# Substitutions at the interface of a minibinder and an archaeal transcriptional regulator

The target is a metal-dependent transcriptional regulator from a Candidatus Bathyarchaeota archaeon.

Target sequence: MLTHLESRYLLTIYREGLSSEYVKPARIARLFKVKTPTSISILQNLVLKGYIIYMPRVGVKLTSEGVDYVDNLLHKHRVLERFLHDILGFTKEEAHEESSRIDFFISDKFAECLCRLLDTPEYCPCGFRIPHKH

Starting binder sequence: MSDEEIDRLFLKQMLPILAKEMSEIRKRDGDFSDEDLKKLYKSEGYTKEETDEALAIYEKYYKQ

This is the structural model for those sequences.
Amino acid sequence: MLTHLESRYLLTIYREGLSSEYVKPARIARLFKVKTPTSISILQNLVLKGYIIYMPRVGVKLTSEGVDYVDNLLHKHRVLERFLHDILGFTKEEAHEESSRIDFFISDKFAECLCRLLDTPEYCPCGFRIPHKH
Amino acid sequence: MSDEEIDRLFLKQMLPILAKEMSEIRKRDGDFSDEDLKKLYKSEGYTKEETDEALAIYEKYYKQ
Repeated sequence: MLTHLESRYLLTIYREGLSSEYVKPARIARLFKVKTPTSISILQNLVLKGYIIYMPRVGVKLTSEGVDYVDNLLHKHRVLERFLHDILGFTKEEAHEESSRIDFFISDKFAECLCRLLDTPEYCPCGFRIPHKH
Repeated sequence: MSDEEIDRLFLKQMLPILAKEMSEIRKRDGDFSDEDLKKLYKSEGYTKEETDEALAIYEKYYKQ
């Protein structure tokens, strides 16, 4: 199982590499406010867990398992944003921040039920597509 | 720390994992030499000292 912080690293690799390109470990590490050895250990663990691959001199890249994890996490994140914004009255910025605190911790069933309650929205409040399982 | 230093530290941290993986590959597939491994580790950016360490780790797992 991944930790919450590990999930943030996978999202960052996804964004920086556009899910398909290698990203240097230093580029990822600089985006977090943790000490360098901590970032290195997290990336090493993600390699060991099979969510990223490391190519010396090139960088890290998401595996297919890593992409699948991130897609599911983005489903949770963006469905939560719709709920927070449309139902609970959060601003787009507030919904993003709150969803970032929650998304990792909800079950697939919770997200699926919430998605159906919202009539399967295609986009989050900021206009990003909500990935749905194929 | 500079970006180069961070990337270098990660390369060093991954050494035992890469060396163990290479020993498993040789057990399964055979037919590469210590010279082949030295060339591989050098091409990946390891120093001579790190290459020697990798070979020691590799031999430990390969001979099991």

Nothing here is measured in a laboratory: both the structures and the effects of the substitutions are computed predictions.

## The periphery of the interface

There is reason to expect that E35D makes binding neither stronger nor weaker than in the starting design, the initial template. Position 35, in the binder's second helix, has no lasting contact with the target as either residue, and the shorter aspartate preserves the negative charge. The template is unchanged.

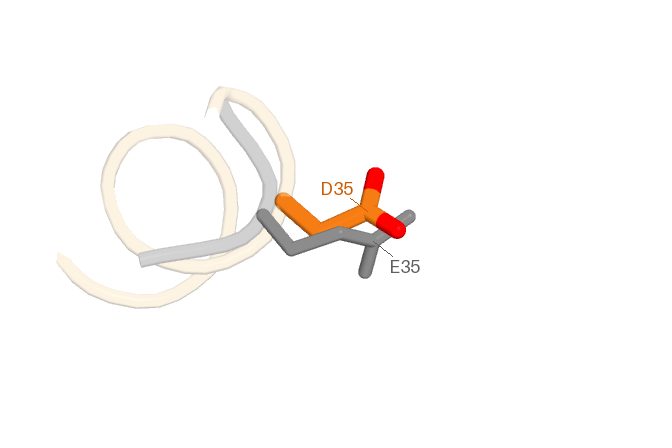
E35D, with the old side chain in gray and the new in orange; target residues, blue where they appear, are too distant to be drawn here. Throughout, dashed lines are the polar contacts of just the one model drawn; the description keeps to bonds found in a majority of the models.

Compared with the template, the binder carrying P16E shows a predicted gain in affinity. Neither residue at this first-helix position engages the target steadily, but proline interrupts helical hydrogen bonding, so its removal may let the helix sit more favorably. Binder F10 and G45 gain backbone hydrogen bonds to target Q44 and R57, respectively, and binder Y46 meets target Y54. Meanwhile, binder M1, Q13 and M14 give up their respective packing against target T36, I40 and V47. This variant becomes the template.

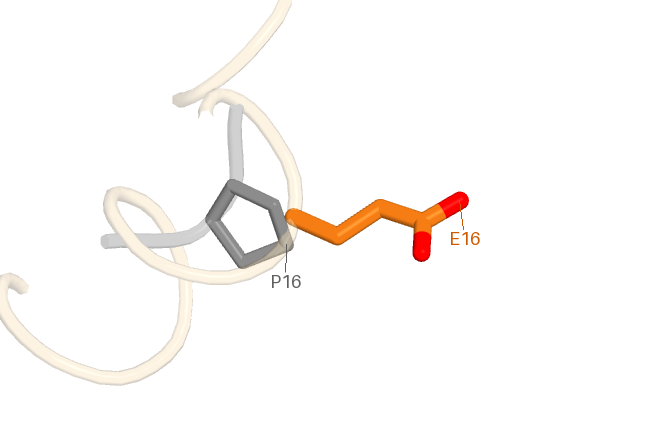
P16E, with no target residue near enough to be drawn.

## The surface around target Y54

What the L11W variant does to predicted binding is reduce it sharply. Leucine and tryptophan at this first-helix site both rest against target Y54 and P56, but the larger ring may displace its neighbors. Binder Y46 loses target Y54 and binder F10 loses its bond to target Q44, and new contacts with target A26, V47 and R57 apparently do not compensate.

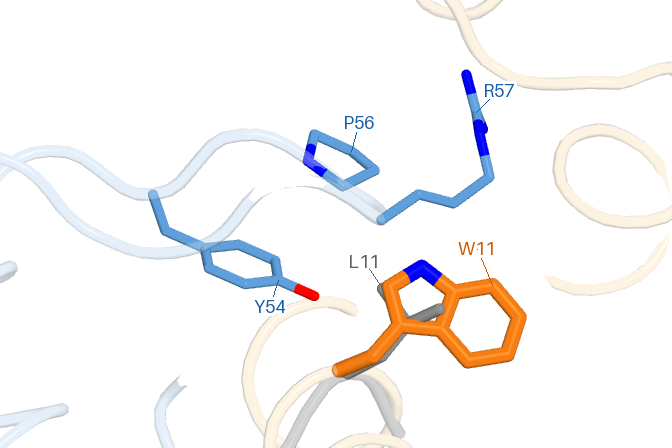
L11W beside target Y54, P56 and R57.

If Y46F is tested, it is expected to come out behind the template. The tyrosine, in the loop after the binder's second helix, lies against target Y54 and P56, whereas phenylalanine retains only P56. The bond from binder F10 to target Q44 also disappears. Since the residues differ only by a hydroxyl, that group may help to orient the ring.

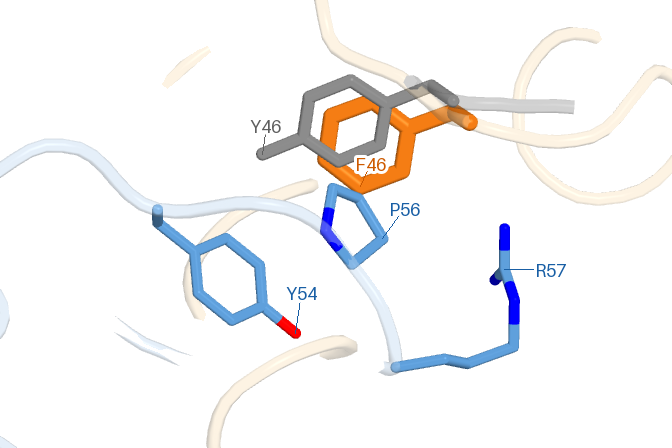
Y46F with target Y54, P56 and R57.

There is reason to expect that F10W makes binding much weaker. From the first helix, phenylalanine reaches into a largely hydrophobic pocket formed by target P25, I40, L43, Q44 and Y54. Tryptophan keeps P25, I40 and L43 but loses Q44 and Y54, which also lose contact with binder M14 and Y46, respectively. The indole is probably too large to seat in the same way.

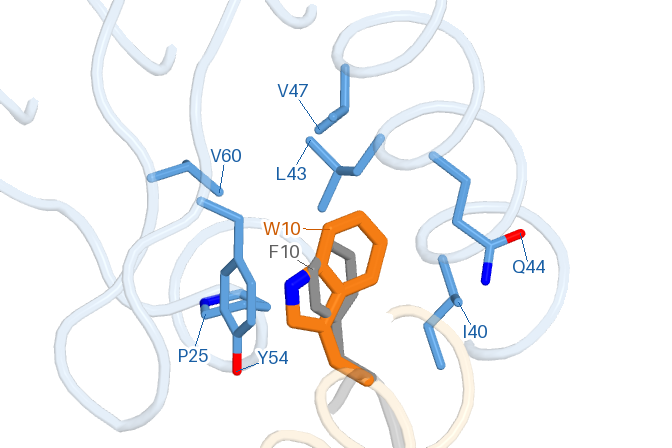
F10W among target P25, I40, L43, Q44, V47, Y54 and V60.

Relative to the template, the binder carrying D7Y shows a loss of modelled affinity. This first-helix aspartate touches target K24 and hydrogen-bonds to the backbone of target A26, near the start of a helix, where a carboxylate is well suited. Tyrosine instead contacts target P56, and the binder shifts, its M1 and D3 losing their links to target R30. The aspartate thus appears to anchor the pose.

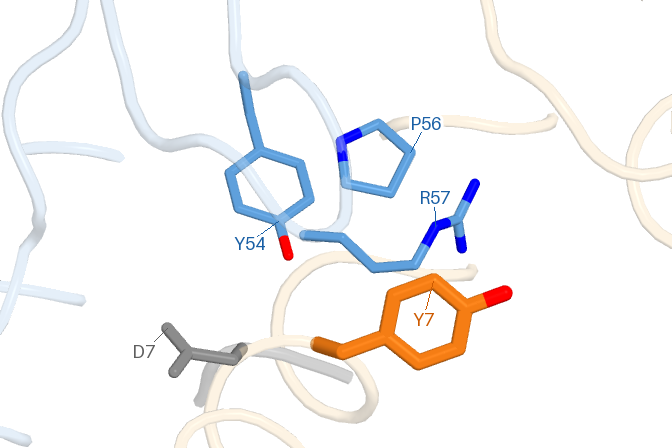
D7Y near target Y54, P56 and R57, with the old binder superimposed on the new pose.

The computed effect of L11D is to reduce binding. In place of leucine's nonpolar contacts with target Y54 and P56, aspartate hydrogen-bonds to Y54 and to the backbone of target R57, against which it also lies. Binder F10 loses its hold on target Q44. The new bonds may only partly repay the lost packing and the cost of shielding a charge from water.

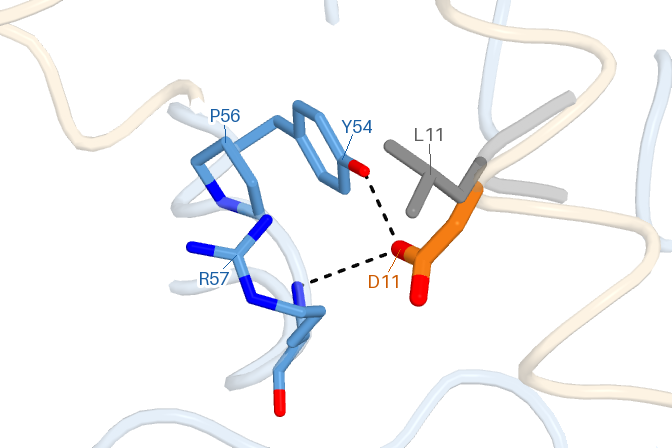
L11D alongside target Y54, P56 and R57.

Put to the test, L11P is predicted to fall far behind the template. The variant cannot be placed reliably on the target, so what replaces leucine's contacts is unknown. Proline lacks the amide hydrogen that a helix requires, and it plausibly distorts the segment carrying binder D7, F10 and M14. The template still carries P16E alone.

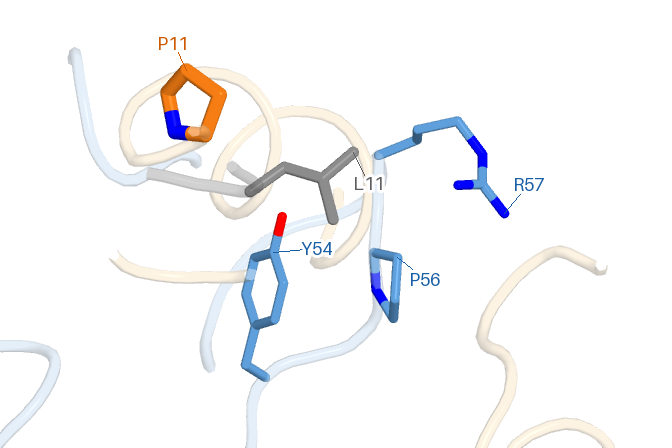
L11P, superimposed on the earlier design's pose, with target Y54, P56 and R57.

## Along the binder's first helix

D3N can be expected to leave binding neither stronger nor weaker. Near the start of the helix, aspartate touches target A26 and forms a salt bridge with target R30. Asparagine keeps the A26 contact and hydrogen-bonds to R30, which suggests that a neutral polar partner suffices for this arginine. The substitution is not carried forward.

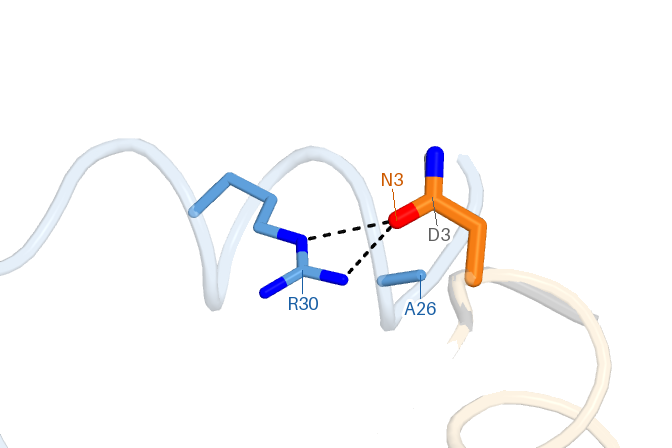
D3N with target A26 and R30.

In comparison with the template, the Q13F variant shows essentially no change in predicted affinity. Glutamine only grazes target I40 and Q44, while phenylalanine settles against I40. That added nonpolar contact may be offset at target Q44, which loses its hydrogen bond with binder F10 and its packing with binder M14. The template keeps Q13.

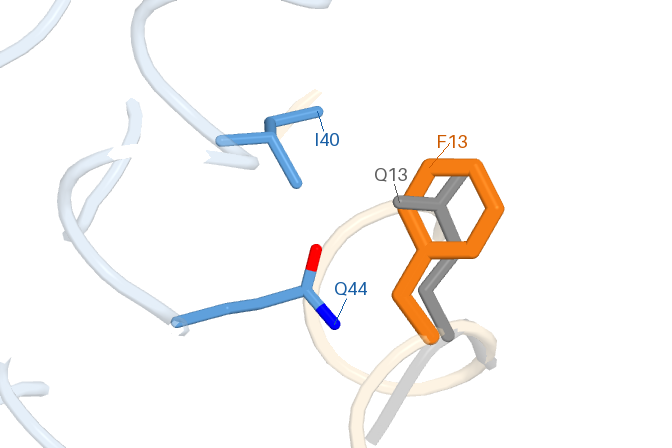
Q13F next to target I40 and Q44.

What F10I does to modelled binding is weaken it. Isoleucine still reaches target P25, I40, L43 and Y54, but loses both the packing and the backbone hydrogen bond with target Q44. Binder Q13 picks up contacts with target I40 and Q44, while binder D7 leaves target K24. A smaller, branched side chain seems to fill the pocket less well than a flat ring.

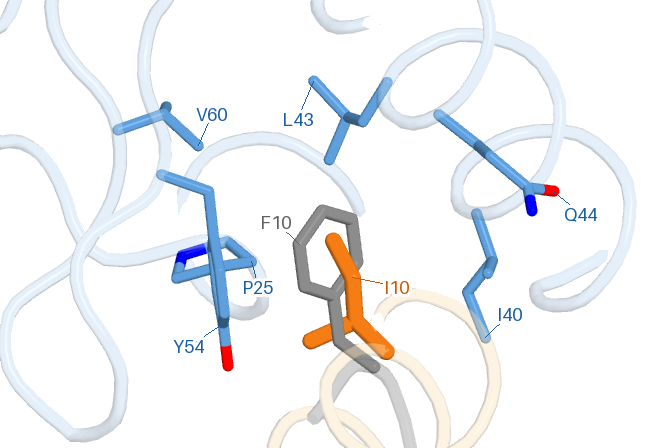
F10I among target P25, I40, L43, Q44, Y54 and V60.

If D7L is tested, the prediction is that it finishes far behind the template. No dependable bound arrangement emerges, so its contacts cannot be described. Leucine can neither accept a side-chain hydrogen bond from the backbone of target A26 nor complement the charge of target K24, which is consistent with the anchoring role inferred from D7Y.

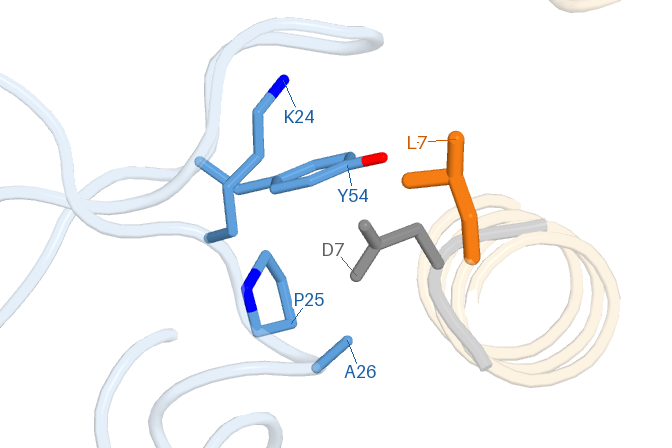
D7L with target K24, P25, A26 and Y54.

## The second-helix flank and the first-helix face

There is reason to expect that E44K makes binding stronger. Both glutamate and lysine at this second-helix position merely brush target Y54, M55 and P56, so the contacts do not explain the gain. A longer-range effect of reversing the charge is possible but unproven. The variant, carrying P16E/E44K, becomes the template.

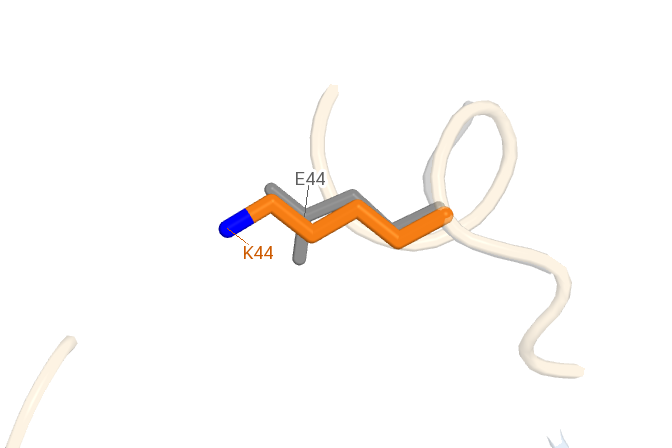
E44K, with no target residue close enough to be shown.

Against this template, the binder carrying F10Y shows a predicted loss of affinity. Tyrosine keeps all of phenylalanine's packing partners and hydrogen-bonds to the backbone of target L43 and Q44, while binder M14 loses contact with Q44. Accommodating a hydroxyl in this mostly nonpolar pocket may cost more than those bonds return.

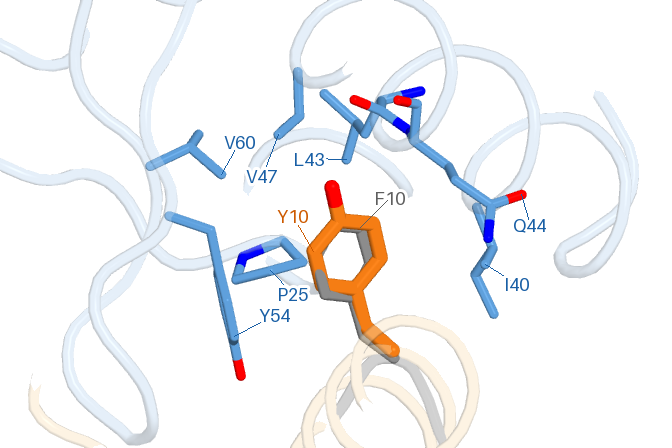
F10Y among target P25, I40, L43, Q44, V47, Y54 and V60.

The K38Y variant does essentially nothing to computed binding. Neither lysine nor tyrosine at this second-helix site makes a persistent contact with the target, which probably explains why exchanging a charge for an aromatic ring matters so little. The template retains K38.

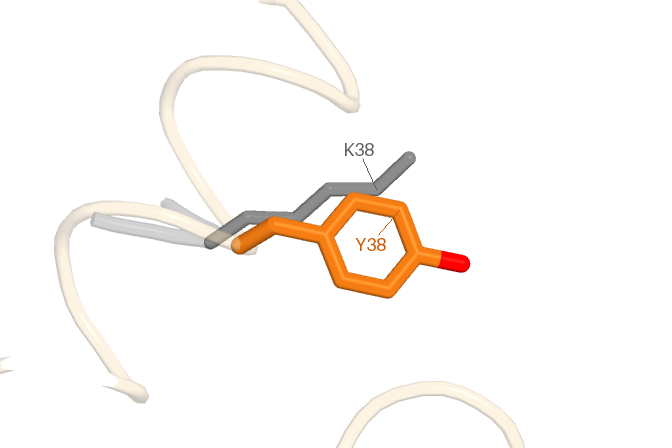
K38Y, with no target residue within drawing range.

If L9G is tested, it is expected to trail the template by a wide margin. Leucine extends from the first helix onto target I40, whereas glycine has no side chain to offer and tends to destabilize helices. A loosened helix could explain why binder L11 and Y46 also lose target Y54, and why binder F10 loses its bond to target Q44.

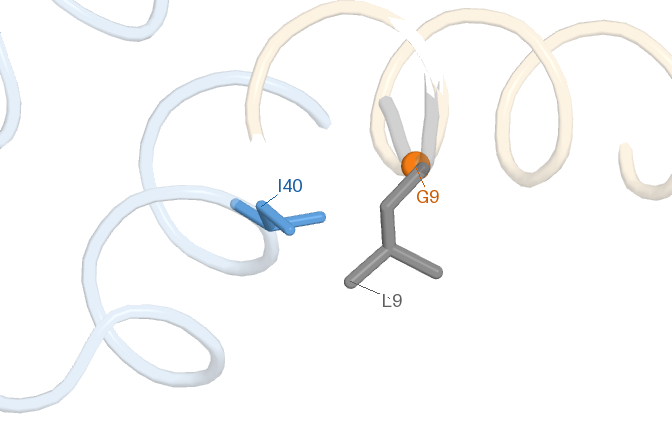
L9G beside target I40.

There are grounds to expect that L11V makes binding much weaker. In the current template leucine contacts target Y54, and valine touches both Y54 and P56, so the local contacts alone do not explain the loss. Elsewhere, binder D7 parts from target K24 and binder Y46 from target Y54. The shorter, β-branched valine is less favorable in a helix and may alter how this one sits.

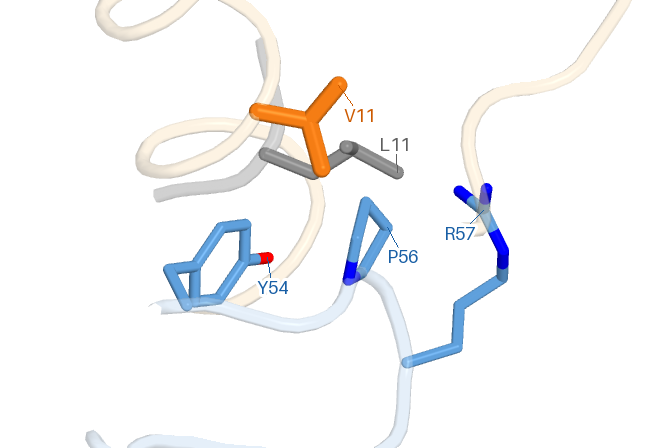
L11V with target Y54, P56 and R57.

## The interface as a whole

The best design carries P16E/E44K. It is predicted to bind better than the starting design, and its interface is modelled with confidence.

Final binder sequence: MSDEEIDRLFLKQMLEILAKEMSEIRKRDGDFSDEDLKKLYKSKGYTKEETDEALAIYEKYYKQ

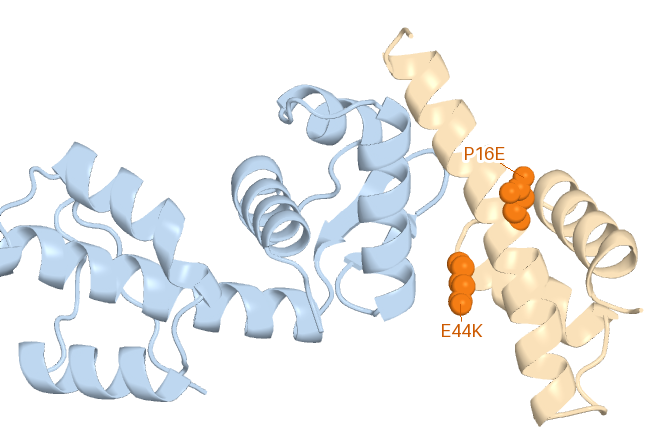
The final complex, with the target in pale blue, the binder in pale orange and the P16E/E44K side chains as orange spheres.

The predictions favor a binder whose first helix places phenylalanine at position 10, in the pocket of target P25, I40, L43, Q44 and Y54; tryptophan, isoleucine and tyrosine all fare worse. They favor leucine on either side, with L9 against target I40 and L11 against target Y54. At position 11, shape appears to matter beyond hydrophobicity, since valine and tryptophan cost more than aspartate. Binder I6, M14 and I17 extend this nonpolar face, although no variant probes them.

Around that core, the preferred residues are aspartate at position 7, bonded to the backbone of target A26, and tyrosine at position 46, against target Y54 and P56. Position 3 accepts either aspartate or asparagine opposite target R30, and binder G45 and E50 engage target R57 in the final model. The changes to avoid are proline at position 11, glycine at position 9, bulky replacements for D7, and those that separate binder Y46 from target Y54. The predicted gains come from glutamate in place of proline at position 16 and from lysine at position 44, both of which have little or no direct contact with the target.